Engineer: How does an antibody grip a surface where tyrosines lie among charged side chains, so that covering the rings risks burying unpaired charges? The target is a bacterial DUF1653 domain-containing protein.

Target: MLSKDTSTQTLVPAGIYRHYKGQRYQVLYCARHSETEEWQVVYRCLYGEFSLWVRPLAMFIESVSLENGLAVPRFALEIATEFTSPDLNRL

Starting Fv: VH: QVQLVESGGGVVQPGRSLRLSCAASGFTFTDYWMHWVRQAPGKGLEWVALITVDGDEKYYSDSVKGRFTISRDNSKNTLYLQLKSLRPDDTAVYYCVGEDTKSISGPFEHWGQGTLVTVSS VL: DIQMTQSPSSLSASIGDRVTITCRASRHISNDVNWYQHKPGRAPKLLIYEASRLEAGVPSRFSGSGSGTDFTFTISSLQPEDFATYYCQQSKDVRSAFGGGTKVDIK

In silico complex, binder last:
Amino acid sequence: MLSKDTSTQTLVPAGIYRHYKGQRYQVLYCARHSETEEWQVVYRCLYGEFSLWVRPLAMFIESVSLENGLAVPRFALEIATEFTSPDLNRL
Amino acid sequence: QVQLVESGGGVVQPGRSLRLSCAASGFTFTDYWMHWVRQAPGKGLEWVALITVDGDEKYYSDSVKGRFTISRDNSKNTLYLQLKSLRPDDTAVYYCVGEDTKSISGPFEHWGQGTLVTVSS
Amino acid sequence: DIQMTQSPSSLSASIGDRVTITCRASRHISNDVNWYQHKPGRAPKLLIYEASRLEAGVPSRFSGSGSGTDFTFTISSLQPEDFATYYCQQSKDVRSAFGGGTKVDIK
């Protein structure tokens, strides 16, 4: 973010999300990858060992097709905890 | 070491039923979405079914929907496939398959050795 | 449903050859493509995921590329253990699908 303001990229709100295959994840915040400058979504699995992971924002927000071609989000927001903003992505 | 071991295959007549089992070991079974994939003789791989970790959702290919039932018992680390109303074109090697829910990228990471189901009159 | 059209269906090659296999998706699937090696009597083995990422323990002669609808799998220098059937797979949809497979045979 040295030469351009990328804060206008629509980020995802923190909260509880359901993956289209059924598992639930907690999105904590978004962060930029320091080398690629790609936005990453930081999420926790809400099962097993509750481990933390990252995925590119573009992959997180894409739609997928279910039965009979019904389009759904890859991750559907079920419970928002806060409005996502640049300040939430700065810890 | 990761192991998926299928069992319950055999030769059956059309219209009959069969129950396949898959015993899992060497990994945390509840970290995985579980699948069945089959391969008919001389053919490619065909995805058959998926069950979520808690069994809340199940998905089937059109070729088996309404005839096959996927289930899992997490207390026994076991995946099941109930095959009903079997047809000759259900003849295949059936593979038990694990997809890691943590990566969420979709690859089928763990495969069993397969069990052969032959449906013939 | 998303169809995966894989080509060629078979090829013959010599040890040391560069082998290229393609898959085309009937719809845009981003990078949700995985590649598997399958030898008769054995379980399929994951080689490449997310179109281009190499699975741990897989030799670097295997590579993948592409995004959207057109995907390529390459073996840079074919080895004796690489004679097998290779499958692409779309994992964008819940109802996943494999390509028809490419059998790689000795010349």

Analyst: All structures and outcomes here are computed, with no experiment to confirm them. Numbering is sequential along each chain. Binder residues carry VH or VL, and all others are the target's.

Engineer: VH Trp33 in CDR-H1 lies against His19, Lys21 and Gln23 and hydrogen-bonds to the Lys21 backbone. With tyrosine in its place, does the binder attach better?

Analyst: No, it is predicted to attach less well, and no reliable pose emerges. The smaller ring probably cannot reproduce the indole's packing and hydrogen bond together.

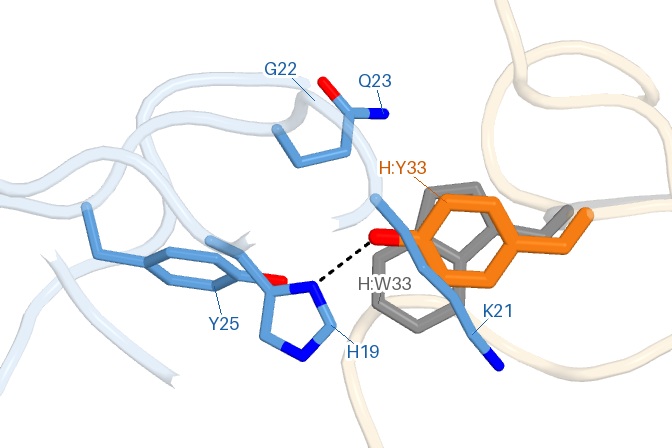
Tyrosine in place of VH Trp33 near His19, Lys21 and Gln23, with the old side chain gray, the new orange and the target blue. In every panel, a dashed line is a polar contact in that particular model; only those that persist from model to model count as bonds in the text.

Engineer: VL Asp32 in CDR-L1 pairs with Arg74 but sits near like-charged Glu62. Would a glutamine variant outcompete the baseline?

Analyst: Plausibly not; the predictions look evenly matched. Glutamine grazes Met59, and the VH Ser103 backbone gains a hydrogen bond to Arg55. Losing both an attraction and a repulsion may cancel out. Aspartate stays.

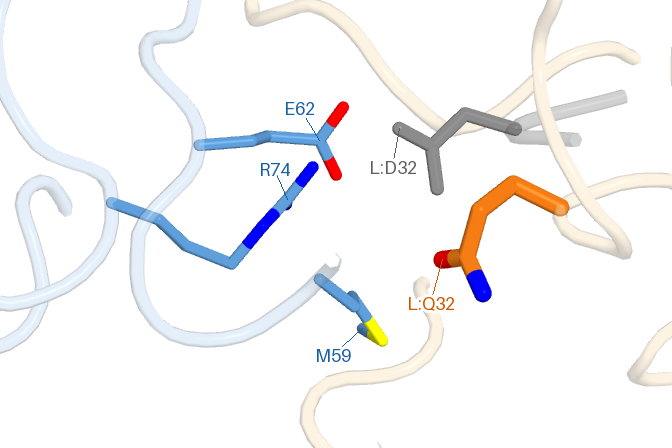
Glutamine in place of VL Asp32, with Met59, Glu62 and Arg74.

Engineer: VH Glu99 in CDR-H3 forms a salt bridge with Lys21. With tryptophan in its place, which way would binding move?

Analyst: Steeply downward in the prediction, with no dependable pose. The bulky ring likely crowds the site while depriving Lys21 of its partner.

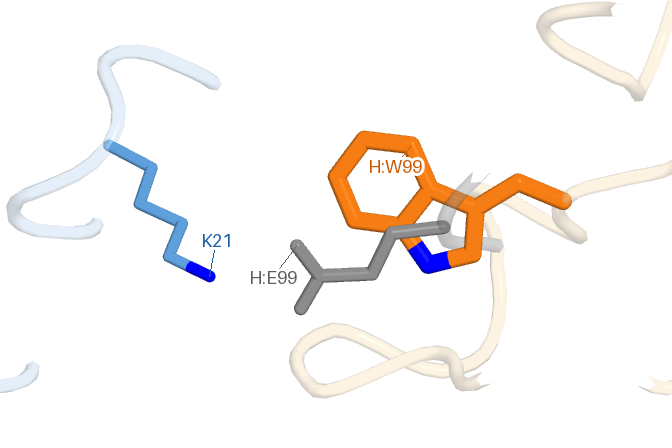
Tryptophan in place of VH Glu99, with Lys21.

Engineer: VL Asn31 in CDR-L1 only brushes Met59. Does tyrosine in its place improve attachment?

Analyst: Yes, predicted attachment is far better, and this becomes the baseline. Tyrosine lightly touches Glu38 and Met59. The VL Lys92 backbone gains a hydrogen bond to Arg74, while VL Ser30 loses its bond to Glu62 and VL Asp32 its bridge to Arg74. These contacts don't readily explain so large a gain.

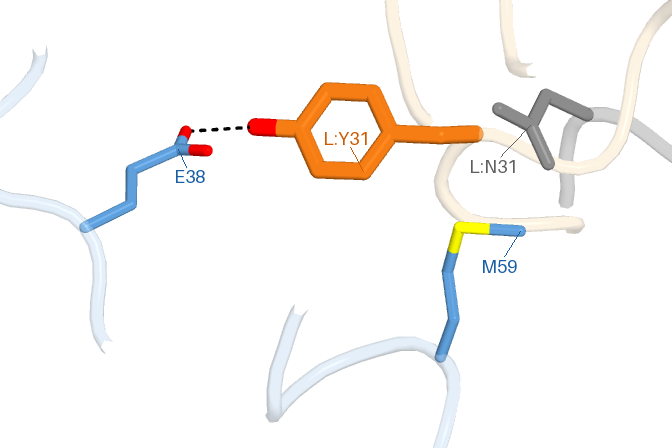
Tyrosine in place of VL Asn31, with Glu38 and Met59.

Engineer: Would aspartate in place of VH Glu99, the partner of Lys21, outcompete that baseline?

Analyst: Yes, by a wide predicted margin, so it is carried forward too. The salt bridge survives and the pose shifts. Lys21 gains a hydrogen bond from the VH Asp100 backbone and packing from VH Thr101, but loses VH Leu50. VH Trp33 trades His19 and Gln23 for Tyr20. The shorter acid may draw the loop closer around Lys21.

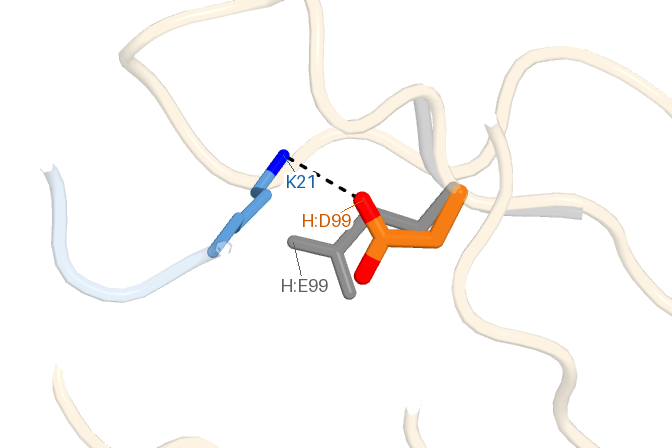
Aspartate in place of VH Glu99 beside Lys21, with the old binder laid onto the new pose.

Engineer: If the baseline acquires lysine in place of VH Asp99, which now bridges to Lys21, where does binding go?

Analyst: Sharply downward, as modelled, with no trustworthy pose. Two positive charges probably repel, consistent with this position needing an acid.

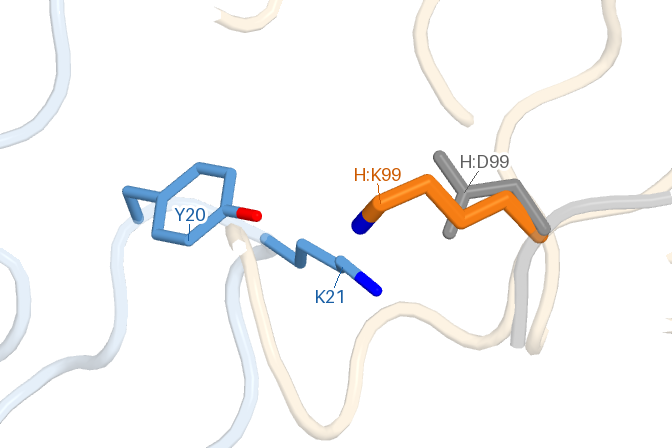
Lysine in place of VH Asp99, laid onto the earlier pose, with Tyr20 and Lys21.

Engineer: Further along CDR-H3, VH Ser103 hydrogen-bonds to Lys21 through its backbone. Does the binder attach better with glutamine there?

Analyst: No, it is expected to attach less well. The backbone bond persists, so the contacts leave the loss unexplained. A longer side chain may fit this turn poorly.

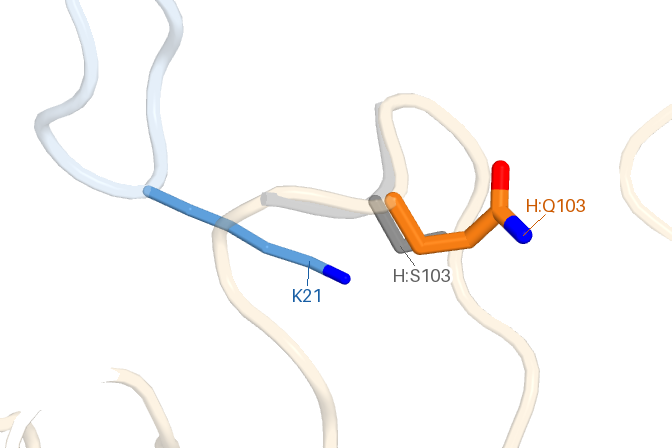
Glutamine in place of VH Ser103, with Lys21.

Engineer: VH Lys102 rests against Gln23 and Tyr47, its backbone bonding to the latter. Would an arginine variant beat the baseline?

Analyst: Plausibly not; they are computed to be about even, and lysine stays. Arginine makes the same contacts, suggesting that either long, positive side chain serves.

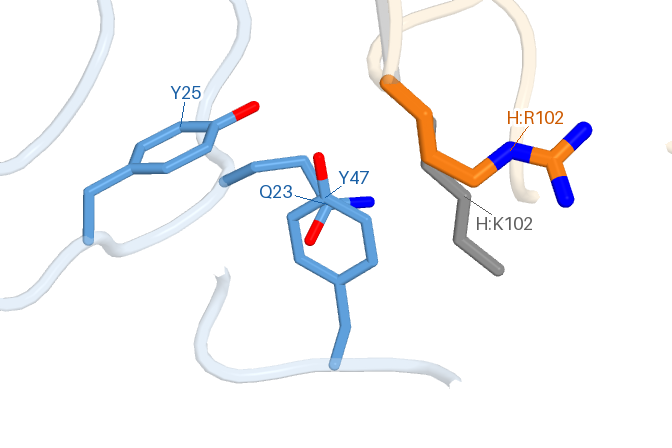
Arginine in place of VH Lys102, with Gln23, Tyr25 and Tyr47.

Engineer: VH Ser105 also offers Lys21 a backbone hydrogen bond. Which way would lysine in its place move binding?

Analyst: Downward, the prediction says. The lysine finds no lasting contact, and VL Glu50 loses its packing against Met59. Added positive charge may be unwelcome near Lys21 and Arg74.

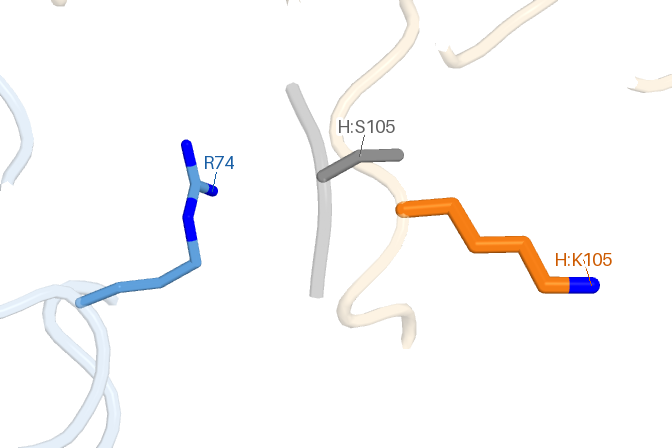
Lysine in place of VH Ser105, with Arg74.

Engineer: VH Ile104 nestles among His19, Tyr25, Arg55 and Phe75, its backbone bonding to His19 and Arg74. Does phenylalanine in its place improve attachment?

Analyst: No, predicted attachment is far worse, without a credible pose. The pocket is probably too tight for a rigid aromatic ring.

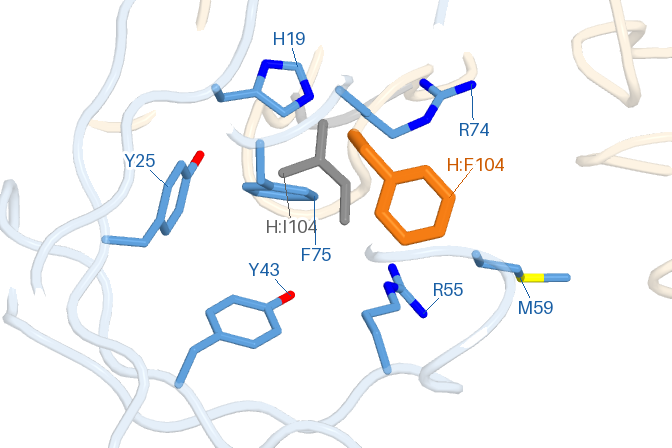
Phenylalanine in place of VH Ile104, with His19, Tyr25, Arg55 and Phe75.

Engineer: VH Thr101 leans on Lys21 and hydrogen-bonds to Gln23. Would a tyrosine variant outcompete the baseline?

Analyst: No, it is predicted to lose heavily. Tyrosine touches and bonds to Gln23 but leaves Lys21, while VH Lys102 loses its Gln23 packing and Tyr47 bond. The ring may be too large to sit against Lys21.

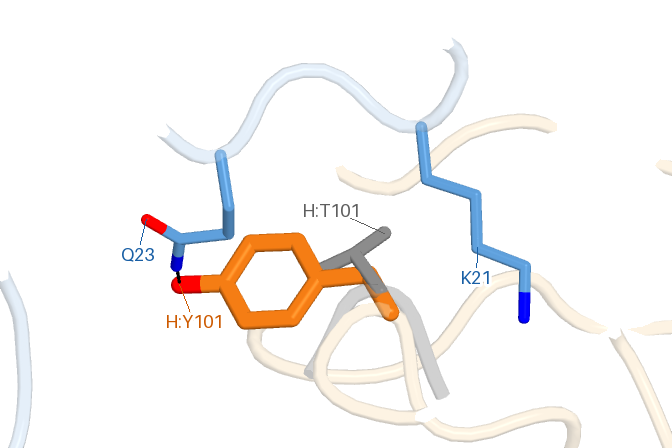
Tyrosine in place of VH Thr101, with Lys21 and Gln23.

Engineer: With isoleucine in place of VH Thr101, at that same contact with Lys21 and Gln23, where would binding move?

Analyst: Probably nowhere; the prediction stays flat and threonine remains. Isoleucine packs against both without the hydrogen bond, so shape seems to matter more than the hydroxyl. VH Lys102 loses the same contacts as in the previous round, so those losses alone are unlikely to explain tyrosine's result.

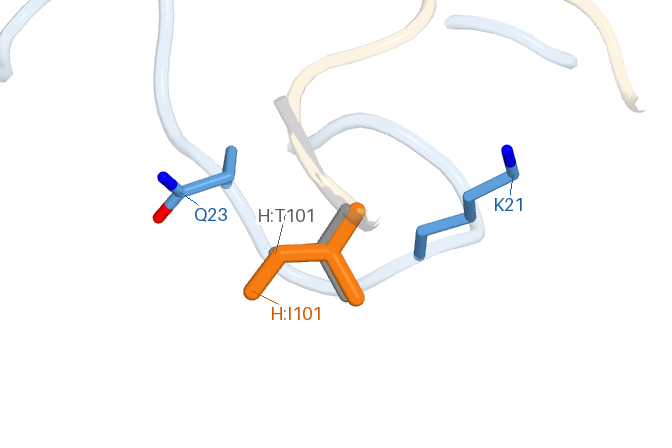
Isoleucine in place of VH Thr101, with Lys21 and Gln23.

Engineer: Does the binder attach better with threonine in place of VH Ser103, whose backbone bonds to Lys21?

Analyst: No, modelled attachment is about as before, so serine stays. Threonine keeps that bond and adds another to Lys21, while VH Lys102 loses its bond to Tyr47. A small hydroxyl side chain apparently fits, with gain and loss perhaps offsetting.

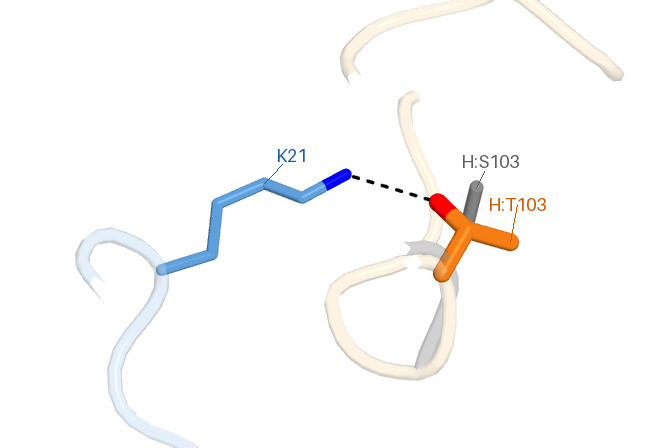
Threonine in place of VH Ser103, with Lys21.

Engineer: Would leucine in place of VH Ile104, in the pocket of His19, Tyr25, Arg55 and Phe75, outcompete the baseline?

Analyst: Plausibly not; predicted binding is similar, and the mutation is not kept. Leucine retains both backbone bonds and all the packing except with His19, while VH Lys102 loses its Tyr47 bond. An aliphatic side chain of this size seems sufficient.

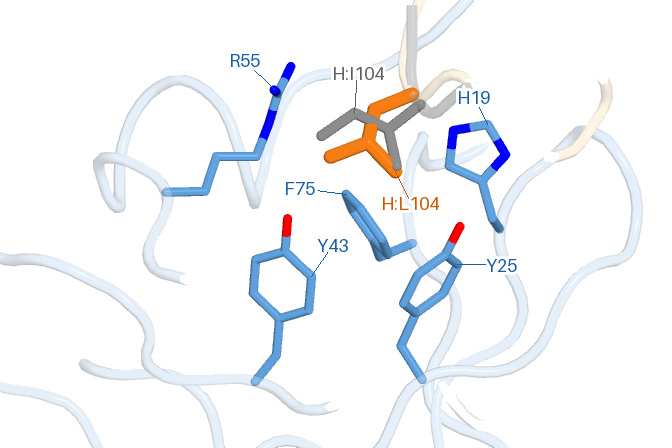
Leucine in place of VH Ile104, with His19, Tyr25, Arg55 and Phe75.

Engineer: Suppose serine takes the place of VH Thr101, against Lys21 and Gln23. Which direction does binding take?

Analyst: Far downward, as computed. Serine leaves both, instead hydrogen-bonding to Tyr47 and, through its backbone, to Tyr25 and Tyr47. It lacks the beta branch shared by threonine and isoleucine, which may hold the loop against Lys21.

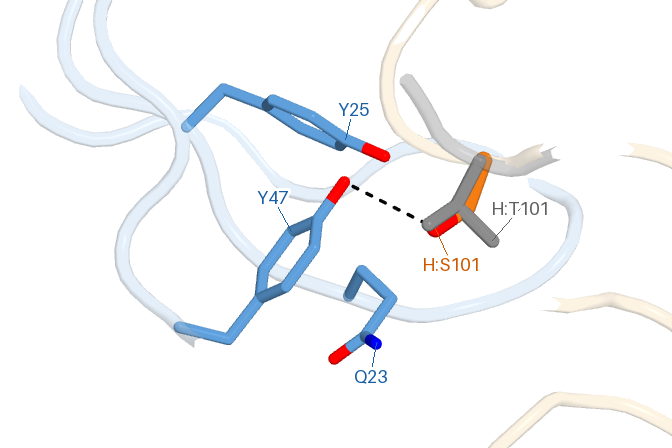
Serine in place of VH Thr101 near Gln23, Tyr25 and Tyr47, with the old binder laid onto the new pose.

Engineer: Does histidine in place of VH Thr101, again at Lys21 and Gln23, improve attachment?

Analyst: No, it is predicted to attach far less well, and the pose is uncertain. As with tyrosine, a ring probably substitutes poorly for a compact branch.

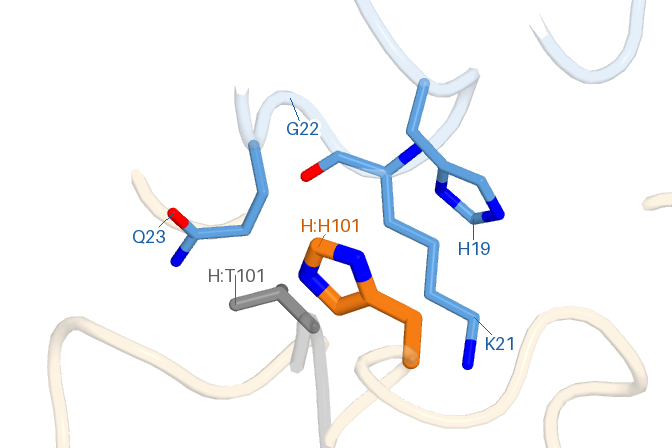
Histidine in place of VH Thr101, laid onto the earlier pose, with His19, Lys21 and Gln23.

Engineer: Which design is best overall?

Analyst: The one with tyrosine in place of VL Asn31 and aspartate in place of VH Glu99. Its predicted binding is far better than the start's, with a confidently modelled interface.

Final Fv: VH: QVQLVESGGGVVQPGRSLRLSCAASGFTFTDYWMHWVRQAPGKGLEWVALITVDGDEKYYSDSVKGRFTISRDNSKNTLYLQLKSLRPDDTAVYYCVGDDTKSISGPFEHWGQGTLVTVSS VL: DIQMTQSPSSLSASIGDRVTITCRASRHISYDVNWYQHKPGRAPKLLIYEASRLEAGVPSRFSGSGSGTDFTFTISSLQPEDFATYYCQQSKDVRSAFGGGTKVDIK

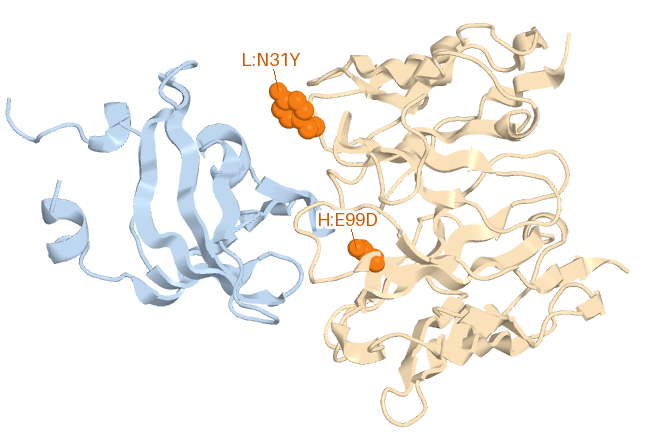
The whole final complex, with the target pale blue, the binder pale orange and the mutated side chains as orange spheres.

Engineer: What does this target want from a binder?

Analyst: The predictions favor surrounding Lys21 with a short acid at VH 99, tryptophan at VH 33, a beta-branched residue at VH 101 and backbone hydrogen bonds from CDR-H3. They favor isoleucine or leucine at VH 104 for the pocket by Tyr25 and Phe75, and small residues at VH 103 and VH 105, while VH 102 accepts lysine or arginine. At VL 31 they prefer tyrosine, which rests on Met59 in the final complex. They argue against lysine or tryptophan at VH 99, rings at VH 101 or VH 104, serine at VH 101, and long side chains at VH 103 or VH 105.